# Editing a nanobody against a DUF1707 protein

The target is a DUF1707 domain-containing protein from Synechococcaceae cyanobacterium SM2_3_1.

Target sequence: MDIASVRAIVDRALADGKLTAAEHDEIEAAILADGVVTVEEMELLESIAEQVRQGQIELIGPDGRPV

Starting nanobody: QVQLQESGGGLVMTGGSLRLSCAVSGRTSDARAVAWFRQAPGKEREFVSGMFWDSGVTYSADSVKDRFTISRDKTKNTVYLQMNSLKPEDTAVYYCAAAQHILYILTGRLENGIYWGQGTQVTVSS

In silico complex, binder last:
Amino acid sequence: MDIASVRAIVDRALADGKLTAAEHDEIEAAILADGVVTVEEMELLESIAEQVRQGQIELIGPDGRPV
Amino acid sequence: QVQLQESGGGLVMTGGSLRLSCAVSGRTSDARAVAWFRQAPGKEREFVSGMFWDSGVTYSADSVKDRFTISRDKTKNTVYLQMNSLKPEDTAVYYCAAAQHILYILTGRLENGIYWGQGTQVTVSS
Repeated sequence: MDIASVRAIVDRALADGKLTAAEHDEIEAAILADGVVTVEEMELLESIAEQVRQGQIELIGPDGRPV
Repeated sequence: QVQLQESGGGLVMTGGSLRLSCAVSGRTSDARAVAWFRQAPGKEREFVSGMFWDSGVTYSADSVKDRFTISRDKTKNTVYLQMNSLKPEDTAVYYCAAAQHILYILTGRLENGIYWGQGTQVTVSS
């Protein structure tokens, strides 16, 4: 999975305000694919984290409940 | 659940080194992301360094990336933080944290999804 696929997941999460556990797994798998976390990837993760802190995205755990 | 036990803190002179340890036990499948945080007096808890347990890929805050190194020993289920070239501004309580995903840790959400140790004090004197 490439960075464009990760951005697509983020865009969908922003549209409905939720990021699911499966989407977390996909994002992490894409970031770890080459064994190096790039500056771009870390900036994307920090952006997601900030949107969660601001209430724009809600993290949803594997049980379907907010984390 | 996951249990985290920190050790290795103490008093050290400016320029000195310390190695912190964090023993991970319990449901270790929930500890796929591990990290160190610190909290100085009067400040909010801040991220220091993190690691994806299985891959060993690491990430550190810019302020410490040249001086601090996170590592692990899989046979002991232990995470380490090697701190070199310590400065008085590194004085803080250092916490070990674990979660299923690094994003849980990066959000700073303390209520759910993150397991915390009790902390170990690091004091750097001039």

The site includes the target's acidic D25 and E28, a nonpolar stretch from M42 to V52, and nearby L32 and R53. The binder approaches with CDR2 and CDR3, and numbering runs sequentially along each chain. All structures and outcomes here are computed predictions and may not match real binding. Each mutant is compared with the working design, the best so far, and replaces it only by improving on it.

## S55L

Would S55L bind better or worse? Neither; the prediction is about the same. In CDR2, serine grazes target L32, while leucine rests against L32 and G35. The added contact brings no clear gain, so serine stays.

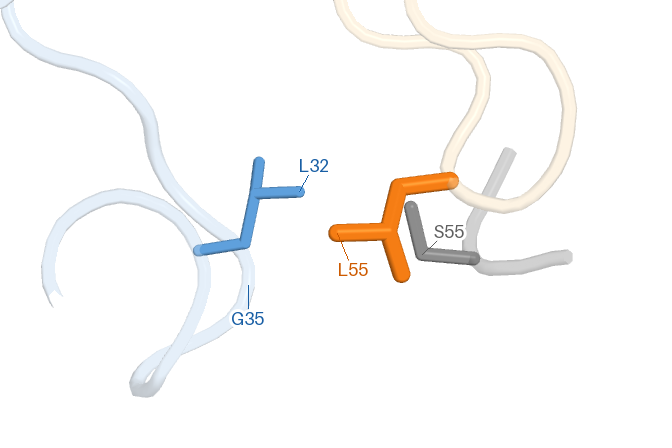
S55L beside target L32 and G35, with the old side chain gray, the new one orange and target residues blue. Only one of the repeated predictions is pictured each time, with dashes for its possible hydrogen bonds; the description keeps to bonds found in a majority of the models.

## Q100R/L103T

Is Q100R/L103T good or bad for predicted binding? Good, and it becomes the working design. In CDR3, arginine settles against target P62, which glutamine only brushed. Threonine gives up leucine's contact with target I48 but hydrogen-bonds to H24. Either edit could be responsible.

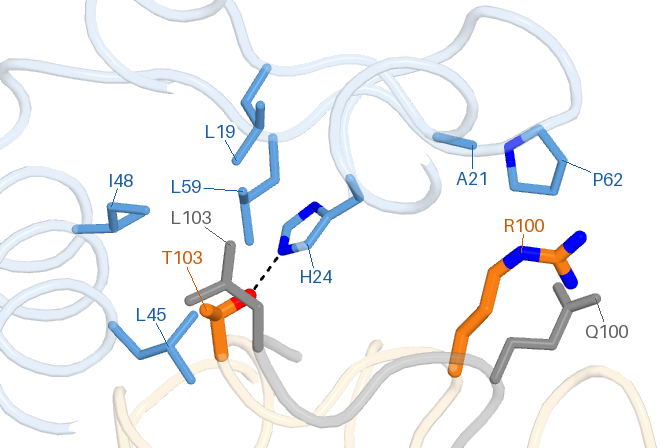
Q100R/L103T with target H24, L45, I48 and P62.

## H101K

Does H101K enhance modelled binding? No, it greatly diminishes it. The CDR3 histidine lies against target H24 and hydrogen-bonds to E28; with lysine, the binder cannot be placed reliably. Positive charge might seem suited to this acidic patch, but the ring's shape probably matters more.

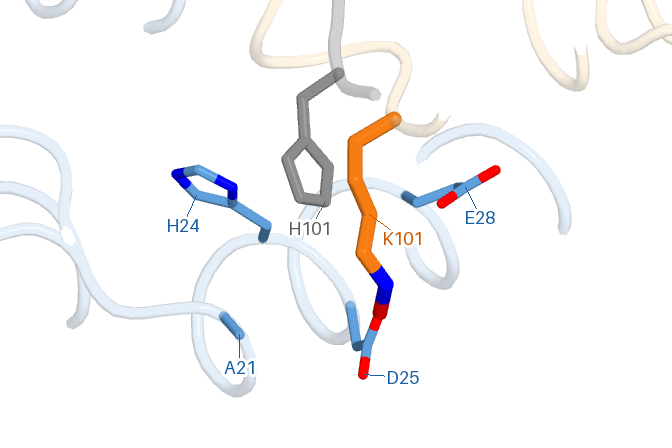
H101K with target H24, D25 and E28.

## R100K/L106Y

Is R100K/L106Y enhancing, neutral or detrimental to predicted affinity? Strongly detrimental. Binder R100 touched target P62, and binder L106 nestled against M42, L45 and E46. The mutant has no dependable placement. Tyrosine may be too bulky, though the lysine could also contribute.

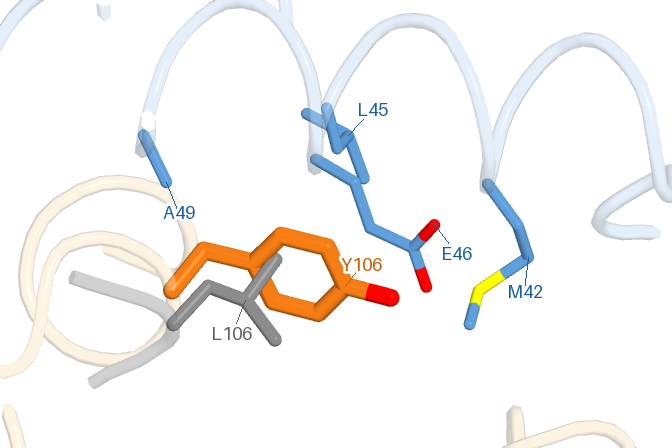
L106Y with target M42, L45 and E46.

## A33Q

Better, worse or a tie for A33Q? Better in the model, so it is kept. The CDR1 alanine made no lasting contact, and glutamine just reaches target E28. Elsewhere, binder I102 gains contact with target E28 and binder L110 with target V67, while other contacts lapse. A subtle repositioning of CDR3 may explain the gain.

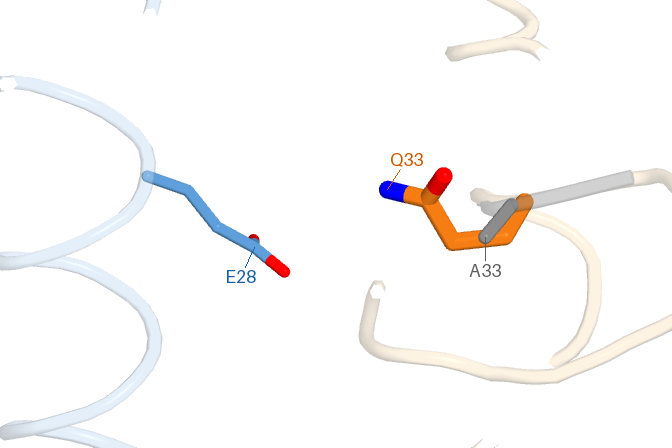
A33Q near target E28.

## V57I/T107I

Does V57I/T107I give better predicted affinity? Yes, and both edits carry forward. In CDR2, I57 meets target L32, G35 and V36, as valine did. In CDR3, I107 keeps threonine's contact with target V52 and backbone hydrogen bond to R53, and adds A49. A nonpolar side chain plausibly suits that greasy helix face.

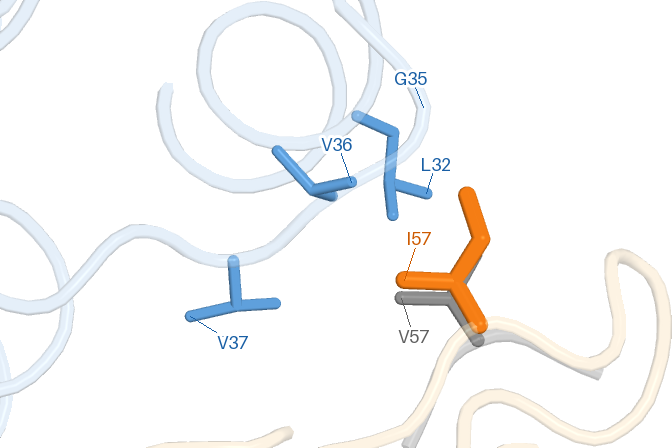
V57I with target L32, G35 and V36.

## S55R

Would S55R bind better or worse? About the same is predicted, and serine remains. Arginine only skims target L32 and G35, much as serine skimmed L32, suggesting a tolerant position at the rim.

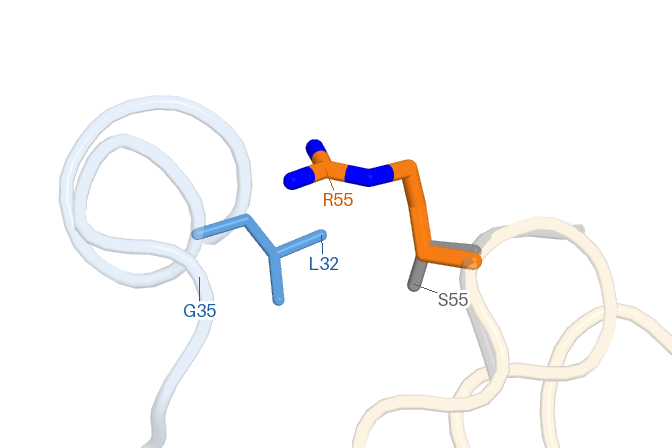
S55R near target L32 and G35.

## R100M/I107V

Good or bad for modelled binding: R100M/I107V? Bad. Methionine loses arginine's contact with target P62 and merely brushes E28. Valine retains isoleucine's partners, target A49, V52 and R53. That casts suspicion on position 100, although valine's smaller surface may also cost something.

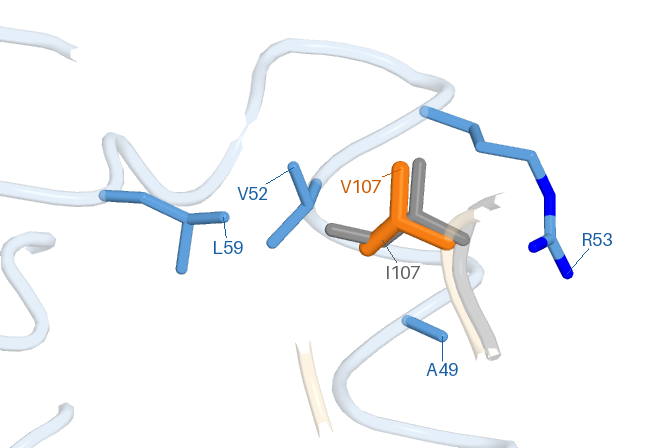
I107V with target A49, V52 and R53.

## I102F

Is predicted binding enhanced by I102F? No, it falls sharply. Phenylalanine preserves this CDR3 residue's backbone hydrogen bond to target E28 and its contacts with E28 and L45, and even adds M42. The contacts do not explain the drop; perhaps the ring fits awkwardly.

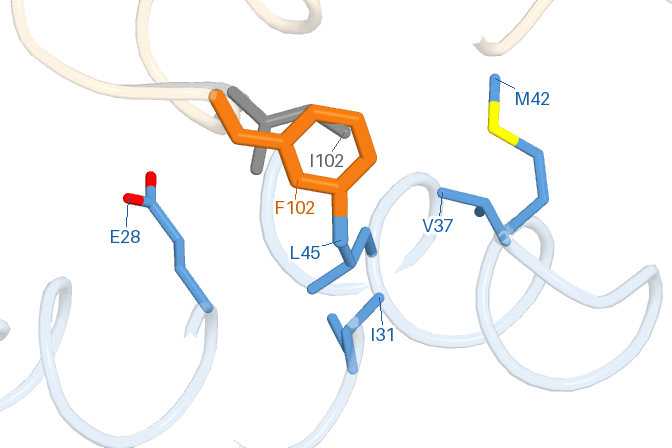
I102F with target E28, M42 and L45.

## H101G/I102R

How would you classify H101G/I102R? As severely detrimental to predicted affinity. The model finds no trustworthy arrangement. Glycine removes the ring that met target H24, and arginine brings charge where isoleucine touched E28 and nonpolar L45. Either could be disruptive.

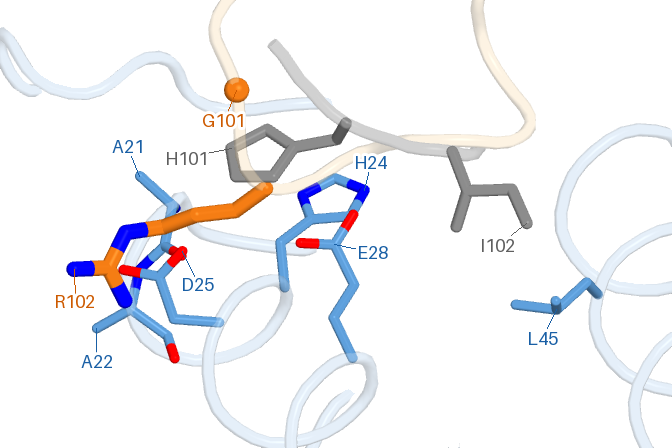
H101G/I102R laid onto the earlier design's pose, with target H24, E28 and L45.

## I57V

Is I57V better, worse or a tie? A predicted tie, so isoleucine stays. Both side chains reach target L32, G35 and V36. Since this reversal costs little, T107I probably supplied most of the earlier V57I/T107I gain.

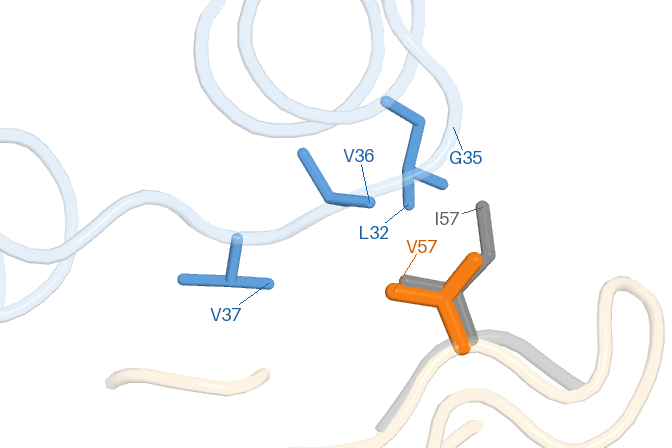
I57V with target L32, G35 and V36.

## S55G/I107Y

Does S55G/I107Y improve expected affinity? No, it is much poorer. Glycine drops serine's faint touch on target L32. Tyrosine still meets target A49 and V52 and lies against R53, but the backbone hydrogen bond to R53 disappears. A large ring may displace the loop, though glycine's share is unknown.

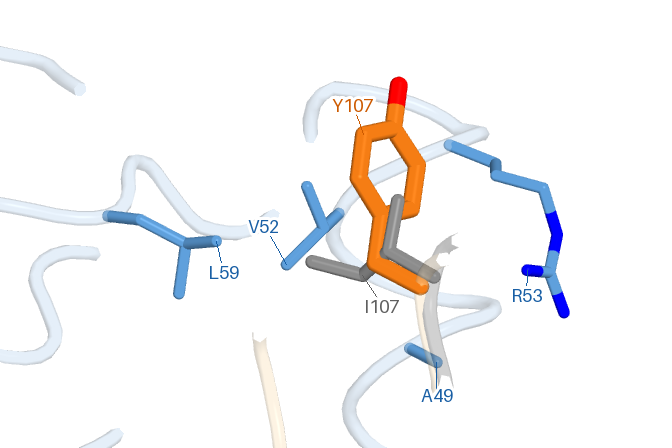
I107Y with target A49, V52 and R53.

## H101K

Would H101K bind better or worse in the current working design? Far worse, the model says again. Histidine rests against target H24, and lysine leaves the binder's position uncertain. The edits adopted in between do not make this swap tolerable.

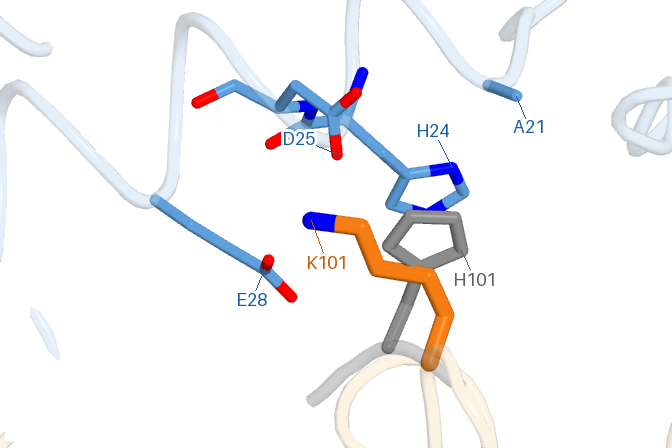
H101K laid onto the earlier design's pose, with target H24, D25 and E28.

## T103V

Is T103V good or bad for predicted binding? Good, and it joins the working design. Swapping threonine's hydroxyl for a methyl sacrifices the hydrogen bond to target H24, but valine still touches H24 and adds I48 and A49. At nearly the same size, nonpolar contact appears worth more than that bond.

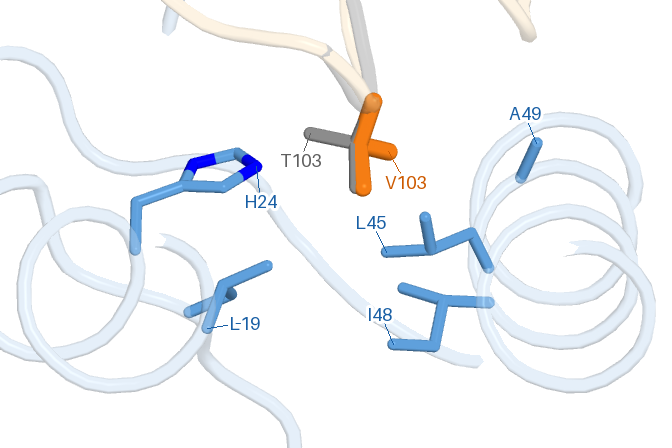
T103V with target H24, I48 and A49.

## V103I/L106A

Does V103I/L106A enhance computed binding? No, it weakens it greatly. Isoleucine keeps target H24 and I48, trading A49 for I27 and L45. Alanine retains target L45 and the backbone bond to R53 but loses M42 and E46. Removing leucine's bulk is a likely cause, though crowding at 103 is possible.

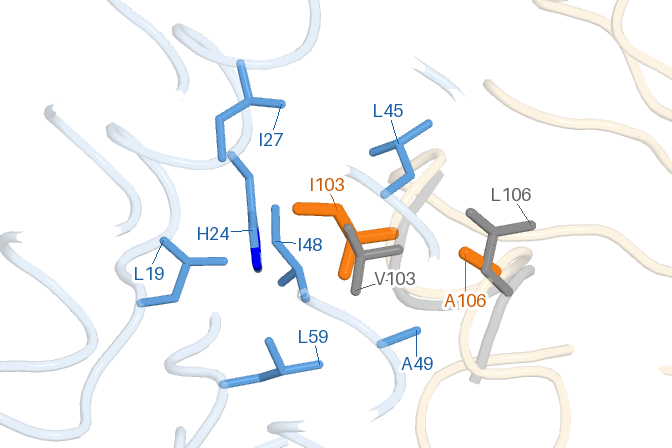
V103I/L106A with target H24, I27, L45 and I48.

## L106M/N112L

Enhancing, neutral or detrimental: L106M/N112L? Detrimental, by prediction. Methionine keeps target M42, L45 and the R53 backbone bond but loses E46. In CDR3, L112 presses on target V67, which asparagine only grazed. Meanwhile binder Y104 loses target H24 and V67, and binder V103 loses target A49, so the pair may unsettle the loop.

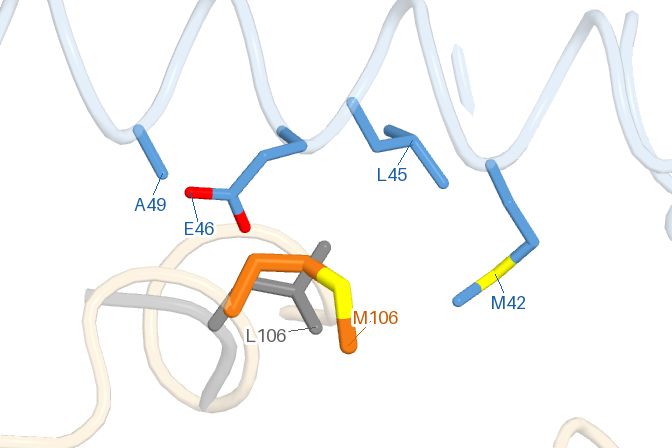
L106M with target M42, L45 and E46.

## F52N/Y104V

Better, worse or a tie for F52N/Y104V? Much worse in the model. In CDR2, asparagine keeps phenylalanine's contact with target L32 but not E28. In CDR3, valine hardly reaches target H24 and L59, where tyrosine covered both and V67. Binder Q33 gains a hydrogen bond to target E28, apparently too little to offset the lost rings.

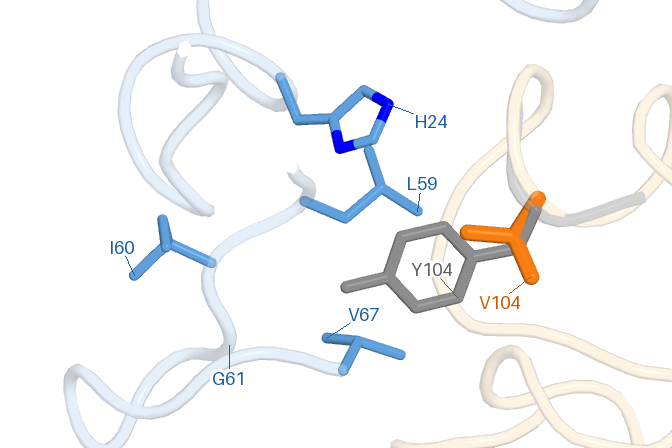
Y104V with target H24, L59 and V67.

## The resulting design

The best design overall carries A33Q/V57I/Q100R/L103V/T107I. Its interface is confidently modelled, and it is predicted to bind far better than the start.

Final sequence: QVQLQESGGGLVMTGGSLRLSCAVSGRTSDARQVAWFRQAPGKEREFVSGMFWDSGITYSADSVKDRFTISRDKTKNTVYLQMNSLKPEDTAVYYCAAARHIVYILIGRLENGIYWGQGTQVTVSS

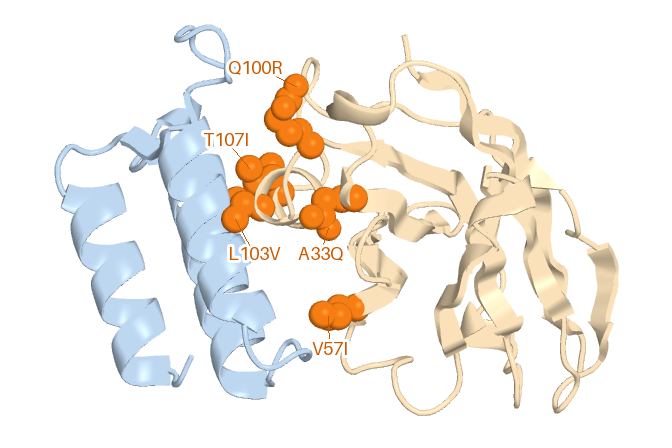
The final complex, target pale blue and binder pale orange, with side chains changed from the start as orange spheres.

## What this target wants

The predictions favor a CDR3 with closely fitted side chains. Binder H101 meets target A21, H24 and E28 and, in the final model, hydrogen-bonds to D25, which also forms a salt bridge with binder R32. The binder's I102, V103, L106 and I107 supply aliphatic contact along the target helix from M42 to V52. Backbone hydrogen bonds tie binder 102 to target E28, and binder 106 and 107 to target R53.

Around this core, the models favor keeping binder F52 against target L32, binder Y104 against target H24, L59 and V67, and binder R100 against target P62, though these were only changed in pairs. Glutamine is preferred to alanine at binder position 33. Position 57 accepts valine or isoleucine, and 55 tolerates serine, leucine or arginine.

The clearest things to avoid are lysine at binder position 101 and phenylalanine at 102. Paired edits also caution against tyrosine at 106 or 107 and against shrinking 52, 104 or 106. Extra contacts alone do not ensure stronger predicted binding.